# Side-chain requirements for an antibody against an actinomycete SCP orthologue domain

A surface that mixes acidic and basic side chains with exposed strands and proline-rich loops is chemically demanding, because a partner must fit its contours while compensating polar groups for the water they lose. The target, a bacterial SCP orthologue domain-containing protein from Actinomycetes, presented such a site to an antibody Fv.

Target sequence: MARRRISPEDGRAALAAAGPDAPRTTTATAVRYTLEELAERVPGNSVEVRVPPFGVTQCVPGPRHTRGTPPNVVETDAATWLELVTGRSTWAEATAAGKVSASGLRADLTEWLPLFPGS

Starting Fv: VH: QVQLVQSGAEVKKPGASVKVSCKASGYTFTDYLINWMRQAPGQGLEWMGWIAPAKEFTTYADKFQGRVTFTLDTSISTAYMELSRLRSDDTAVYYCAREPFEPFSRYFDYWGQGTLVTVSS VL: DVVMTQSPLSLPVTLGQPASISCRSSQSLVGSNGNTYLHWYLQKPGQSPQLLIYLASKLASGVPDRFSGSGSGTDFTLKISRVEAEDVGVYYCMQALTSPYTFGQGTKLEIK

Computed backbone of the complex, before any changes:
Amino acid sequence: MARRRISPEDGRAALAAAGPDAPRTTTATAVRYTLEELAERVPGNSVEVRVPPFGVTQCVPGPRHTRGTPPNVVETDAATWLELVTGRSTWAEATAAGKVSASGLRADLTEWLPLFPGS
Amino acid sequence: QVQLVQSGAEVKKPGASVKVSCKASGYTFTDYLINWMRQAPGQGLEWMGWIAPAKEFTTYADKFQGRVTFTLDTSISTAYMELSRLRSDDTAVYYCAREPFEPFSRYFDYWGQGTLVTVSS
Amino acid sequence: DVVMTQSPLSLPVTLGQPASISCRSSQSLVGSNGNTYLHWYLQKPGQSPQLLIYLASKLASGVPDRFSGSGSGTDFTLKISRVEAEDVGVYYCMQALTSPYTFGQGTKLEIK
Repeated sequence: MARRRISPEDGRAALAAAGPDAPRTTTATAVRYTLEELAERVPGNSVEVRVPPFGVTQCVPGPRHTRGTPPNVVETDAATWLELVTGRSTWAEATAAGKVSASGLRADLTEWLPLFPGS
Repeated sequence: QVQLVQSGAEVKKPGASVKVSCKASGYTFTDYLINWMRQAPGQGLEWMGWIAPAKEFTTYADKFQGRVTFTLDTSISTAYMELSRLRSDDTAVYYCAREPFEPFSRYFDYWGQGTLVTVSS
Repeated sequence: DVVMTQSPLSLPVTLGQPASISCRSSQSLVGSNGNTYLHWYLQKPGQSPQLLIYLASKLASGVPDRFSGSGSGTDFTLKISRVEAEDVGVYYCMQALTSPYTFGQGTKLEIK
């Protein structure tokens, strides 16, 4: 279970300051804040989202565990994740570029991205 | 140097619980996942799940869901695995291993020395 | 769960000769990003497992270049070009495409 730990003030500031030259702590805060936001907007345990090295969360409602159903896992690096949540890249573009690892039938976040358009 | 040092061997009766510790040193604890595996005598390896130390976020293999709990104490860089309602077929060597929390890798680069848990009536 | 099947389960070899170990998965291990999530470990007698090869073909740090890995999709091979005494142990493949991560049964390599 993920609980929100980063204030919107700190999270939005980190997201605004994130970029290729940002300090690691700024990038970490931006990634963690946006993962917390995803989990808050779309609560559930059916999709695992990994953004190494900074964070992981679960999201998306779904049926309780069923026998033989593969888990749904999404993984990106931090730069790709921040582009997706801000709308600088779309899910389709990032997937086509090989920047997303998605496994499982429901490992598609198109419906819920971006989280912070224009950031 | 990276080390994962586990607690000593345990002998338990069926129905009991066991808690195995895994103390990490030589690296930034919060940058790596801790995975848990077990190996029954003369058998192969079985993955049990992982914990992300920065967040205490966990994933458990379905087989162990409801019986296993991963916890940690970041102040001493230590991960714990507790397995409850022990059965004789839980007799195994239990391993912790670290996983670089890097994109698209998911391998275990350093392993603890193993902890033998024997469950006998 | 993805089933990993190794062959042979027992592999006696003469020192200095090549050795080959097969691993087959019940489904493709190629992720949507094109990576192949197949790793190889060696467990020497009385020791913990150690990483040999990751992502099907990449040698882990400190592993001699007489070891190599190949394969994509569902069929994978670990090769040792010249077996040395220190190579004795049980070799495991592992898939990490999806949870639960699963291991092959192991291949015990012994010197004849």

Antibody residues are labelled HC (heavy chain) or LC (light chain) and numbered sequentially along each chain; unlabelled residues belong to the target. Each candidate was made from, and compared with, the best design so far, termed the parent. All structures, and every gain or loss in binding, were computed rather than measured.

## LC threonine 98 to histidine

Mutation of LC threonine 98 to histidine diminished predicted binding. In the parent, this CDR-L3 threonine only grazed Pro70, Pro71 and Ser103. The candidate could not be placed reliably on the target, and such marginal contacts did not explain the loss.

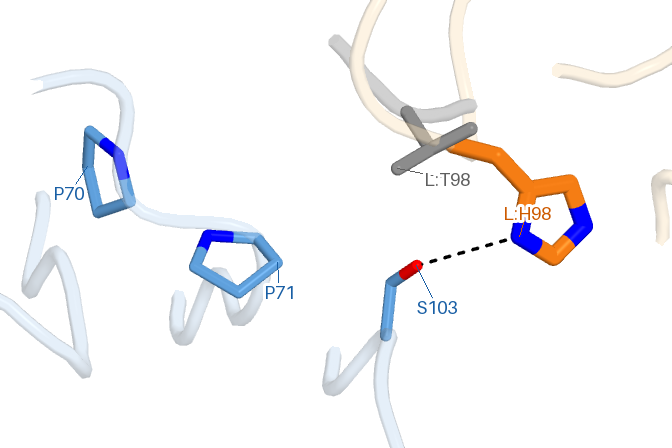
LC threonine 98 to histidine beside Pro70, Pro71 and Ser103, with the old side chain gray, the new one orange and target residues blue. In every panel, a dashed line is a polar contact in that particular model; the discussion ignores those that don't recur across predictions.

## HC phenylalanine 104 to lysine

The candidate bearing HC phenylalanine 104 to lysine underperformed the parent in the predictions. This CDR-H3 residue had packed against Glu75, Thr76 and Ser101, with a backbone hydrogen bond to Glu75. No dependable pose emerged with lysine, whose flexible, charged chain probably replaced the aromatic surface poorly despite the neighbouring acid.

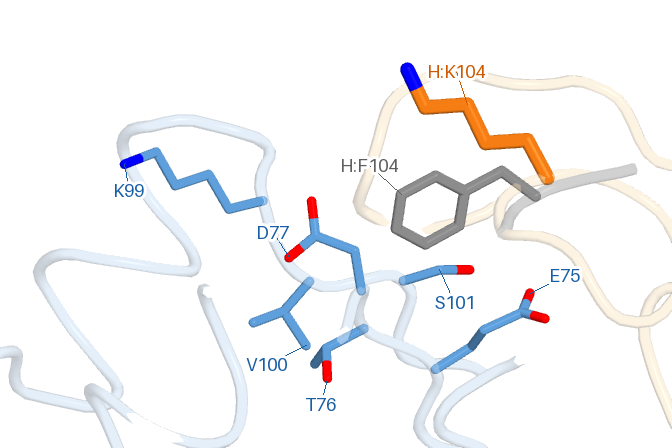
HC phenylalanine 104 to lysine, with Glu75, Thr76, Asp77 and Ser101.

## HC threonine 59 to aspartate

Mutating HC threonine 59 to aspartate brought a decline in computed binding. The CDR-H2 threonine had formed a hydrogen bond with Glu48. Although the new arrangement was uncertain, exchanging a hydroxyl donor for a carboxylate plausibly set two negative charges against each other.

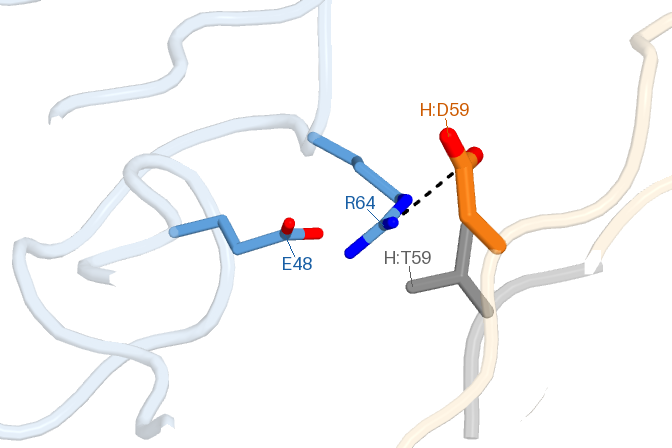
HC threonine 59 to aspartate, with Glu48 and Arg64.

## HC arginine 106 to glycine

In the HC arginine 106 to glycine candidate, predicted recognition of the target was poorer. The CDR-H3 arginine had formed a salt bridge with Glu75 while lying near the similarly charged Arg50. Glycine yielded no reliable complex; loss of the bridge, perhaps with added loop flexibility, apparently outweighed any relief from repulsion.

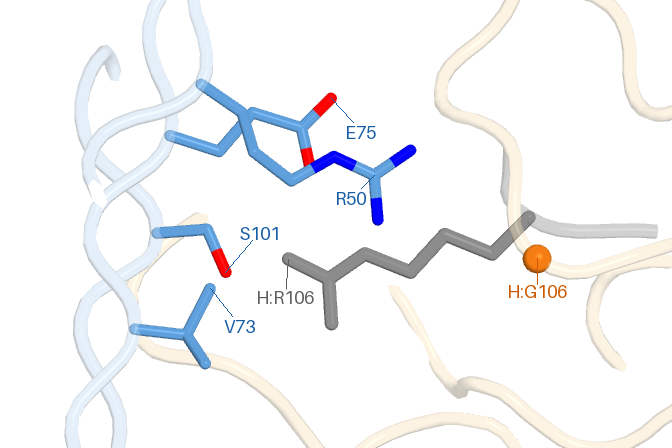
HC arginine 106 to glycine, laid onto the parent's pose, with Arg50, Val73, Glu75 and Ser101.

## LC serine 99 to threonine

Carrying LC serine 99 to threonine, the antibody was predicted to bind worse than the parent. The CDR-L3 serine had rested against Pro71. Threonine retained the hydroxyl but added a methyl branch, which may have been difficult to accommodate, although the pose was too uncertain to establish a clash.

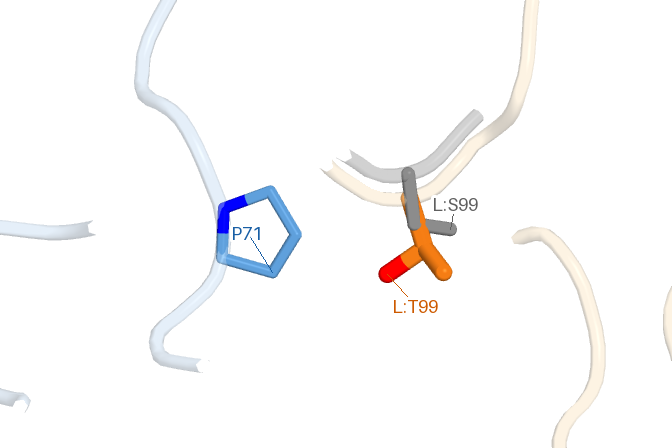
LC serine 99 to threonine, with Pro71.

## HC proline 103 to tyrosine

With HC proline 103 mutated to tyrosine, modelled recognition fell below that of the parent. The proline had lain against Pro52 and Asp77, whereas the contacts of tyrosine could not be assigned with confidence. The compact proline ring may have provided both a close fit and a useful restraint on CDR-H3.

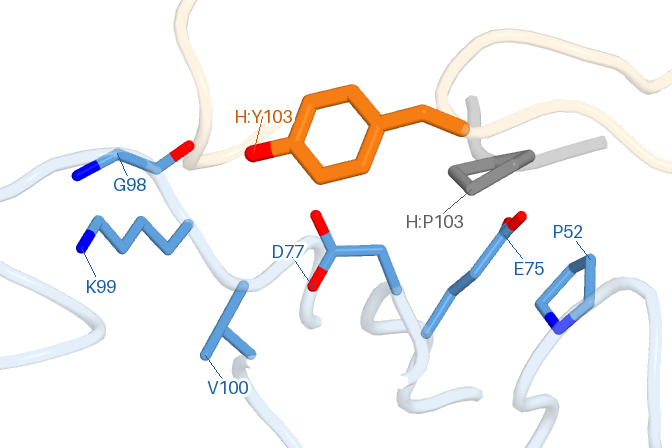
HC proline 103 to tyrosine, superimposed on the parent's pose, with Pro52, Glu75 and Asp77.

## HC phenylalanine 57 to valine

Mutation of HC phenylalanine 57 to valine weakened predicted binding. The CDR-H2 ring had covered Val56, Thr57 and Gln58 along a target strand. The candidate lacked a well-defined pose, but its decline suggested that a small hydrophobic side chain could not supply the same coverage.

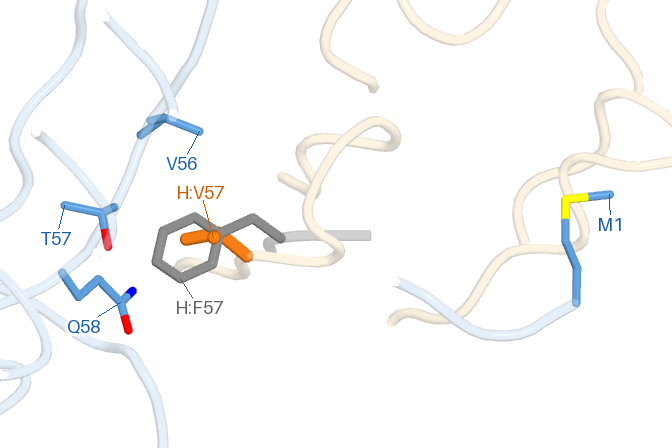
HC phenylalanine 57 to valine, with Val56, Thr57 and Gln58.

## HC glutamate 99 to leucine

The candidate bearing HC glutamate 99 to leucine was computed to underperform the parent. The CDR-H3 glutamate had formed a salt bridge with Arg50. No trustworthy placement was obtained with leucine, which presumably deprived that arginine of its countercharge. The starting Fv thus remained the parent.

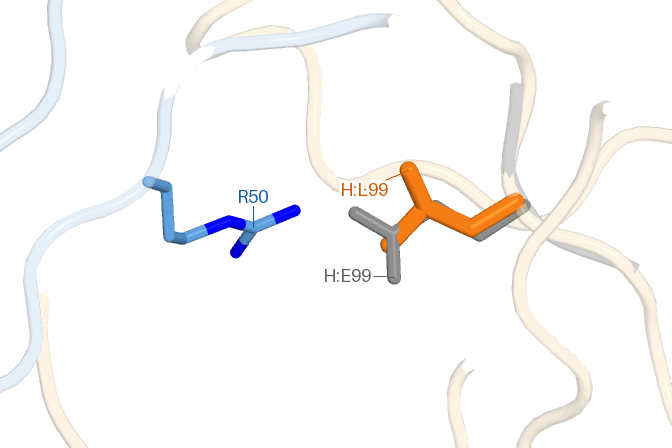
HC glutamate 99 to leucine, laid onto the parent's pose, with Arg50.

## HC lysine 55 to glutamate

Mutating HC lysine 55 to glutamate produced a large improvement in predicted binding. The CDR-H2 lysine had paired with Glu36; glutamate instead formed a salt bridge with Arg32 and packed against Gly55. Elsewhere, HC Thr59 lost its hydrogen bond to Glu48, and LC Ser99 its contact with Pro71. Either charge therefore found a partner, but the acid's pairing and added packing appeared to suit the site better, even with these losses. This candidate became the parent.

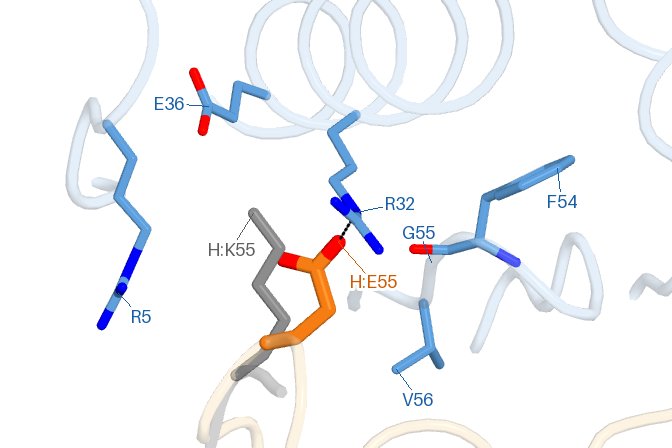
HC lysine 55 to glutamate, with Arg32, Glu36, Gly55 and Val56.

## LC glycine 31 to alanine

In the LC glycine 31 to alanine candidate, predicted recognition was better. The CDR-L1 glycine had made no persistent target contact, and alanine only brushed Ser101 and Ala102. The adjacent LC Ser32, however, gained packing and a backbone-to-backbone hydrogen bond with Ala102. Because alanine permits fewer backbone conformations than glycine, it may have helped by settling its neighbour against the target strand. The mutation was carried forward.

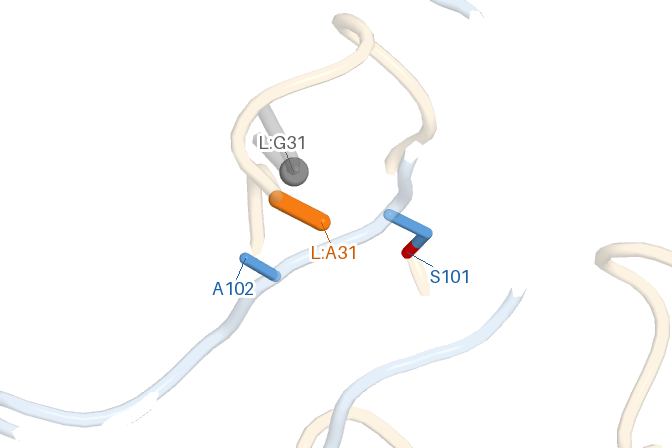
LC glycine 31 to alanine, with Ser101 and Ala102.

## HC aspartate 31 to arginine

Carrying HC aspartate 31 to arginine, the antibody was expected to bind worse than the parent. The CDR-H1 aspartate had formed a salt bridge with Arg24, and the mutation put a positive charge beside that residue instead. HC Phe101 gained packing against Val56, while HC Phe57 lost contact with Ala2. The switch from attraction to repulsion was the likeliest cause of the decline, and aspartate was retained.

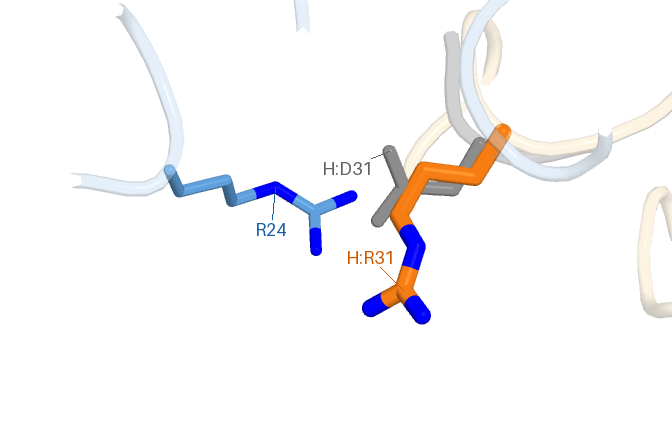
HC aspartate 31 to arginine, with Arg24.

## LC proline 100 to serine

With LC proline 100 mutated to serine, modelled recognition improved over the parent. The proline had lacked a stable target contact, whereas serine packed against Thr69, and neighbouring LC Ser99 gained a hydrogen bond to the Pro70 backbone. LC Thr98 gave up a hydrogen bond to the Pro71 backbone, and HC Phe57 its contact with Ala2. Releasing the proline constraint may have allowed CDR-L3 to follow the target loop more closely. This candidate became the parent.

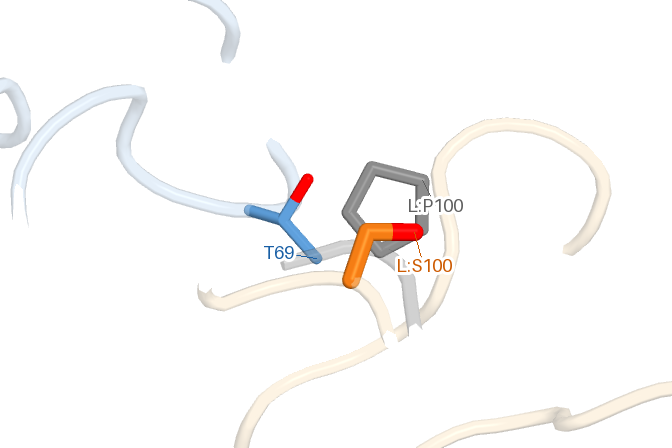
LC proline 100 to serine, with Thr69.

## LC serine 32 to arginine

Mutation of LC serine 32 to arginine diminished computed binding. Arginine preserved the packing and backbone-to-backbone bond with Ala102, but lost the serine's other hydrogen bonds to the backbone of Val100 and Ala102. Also lost were the contacts of HC Phe104 with Thr76 and LC Ser100 with Thr69, and the hydrogen bond from LC Ser99 to Pro70. These wider changes suggested that replacing a small hydroxyl side chain with a long cation disturbed the overall fit. Serine was retained.

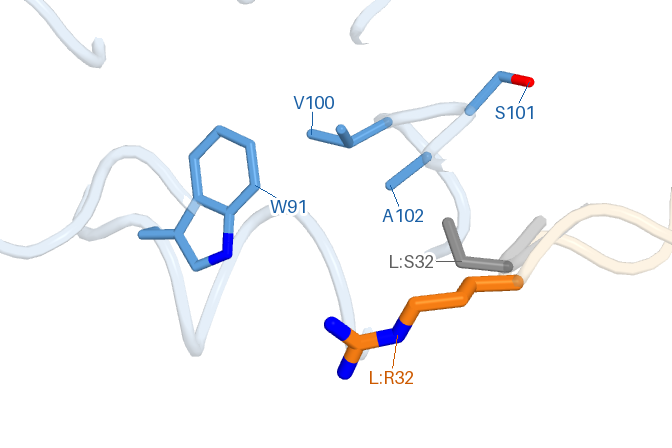
LC serine 32 to arginine, with Trp91, Val100, Ser101 and Ala102.

## LC serine 99 to aspartate

The candidate bearing LC serine 99 to aspartate underperformed the parent in predicted binding. In this parent, the serine packed against Pro70 and hydrogen-bonded to its backbone. Aspartate made neither contact and placed a negative charge near Glu48, while LC Ser100 lost its packing against Thr69. Repulsion probably contributed, although the earlier decline with neutral threonine suggested that size and shape also mattered here. The mutation was not kept.

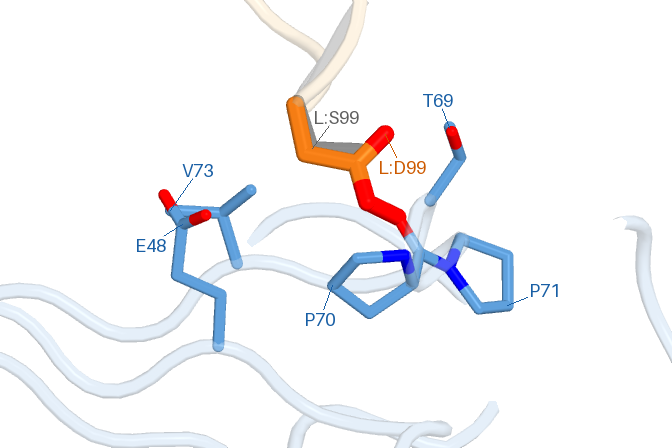
LC serine 99 to aspartate, with Glu48, Thr69, Pro70 and Pro71.

## The resulting design and the preferences of the site

The best design combined HC lysine 55 to glutamate, LC glycine 31 to alanine and LC proline 100 to serine. It was predicted to bind far better than the starting Fv, and its interface was modelled with confidence.

Final Fv: VH: QVQLVQSGAEVKKPGASVKVSCKASGYTFTDYLINWMRQAPGQGLEWMGWIAPAEEFTTYADKFQGRVTFTLDTSISTAYMELSRLRSDDTAVYYCAREPFEPFSRYFDYWGQGTLVTVSS VL: DVVMTQSPLSLPVTLGQPASISCRSSQSLVASNGNTYLHWYLQKPGQSPQLLIYLASKLASGVPDRFSGSGSGTDFTLKISRVEAEDVGVYYCMQALTSSYTFGQGTKLEIK

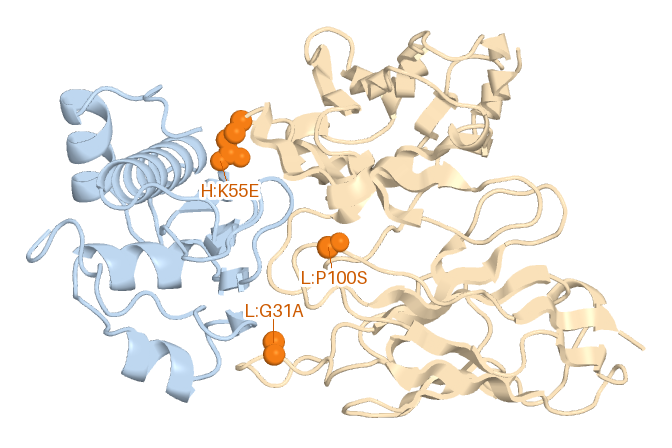
The final complex, with the target pale blue, the antibody pale orange and the side chains that differ from the start as orange spheres.

The predictions favored charges matched to their local partners: acids at HC 31 and HC 99 opposite Arg24 and Arg50, and arginine at HC 106 opposite Glu75. Glutamate at HC 55 gave the largest predicted gain. Its salt bridge with Arg32 was not evident in the final model, where it packed against Gly55 and hydrogen-bonded to the Val56 backbone, so its advantage may have extended beyond charge pairing.

For packing, the predictions favored aromatic rings at HC 57 and HC 104 and a compact proline at HC 103. HC Trp50 and HC Phe101 also packed against the target, and LC Tyr101 hydrogen-bonded to Arg50, but these positions were not varied. In the light-chain loops, small residues were preferred: alanine at LC 31 and serine at LC 32 beside Val100 to Ala102, and serines at LC 99 and LC 100 beside Thr69 and Pro70.

The predictions argued against placing a positive charge near Arg24 or an acid near Glu48, removing the countercharges of Arg50 and Glu75, giving up the aromatic rings at HC 57 and HC 104, and enlarging HC 103, LC 32, LC 98 or LC 99. Most of these preferences rested on a single alternative per position.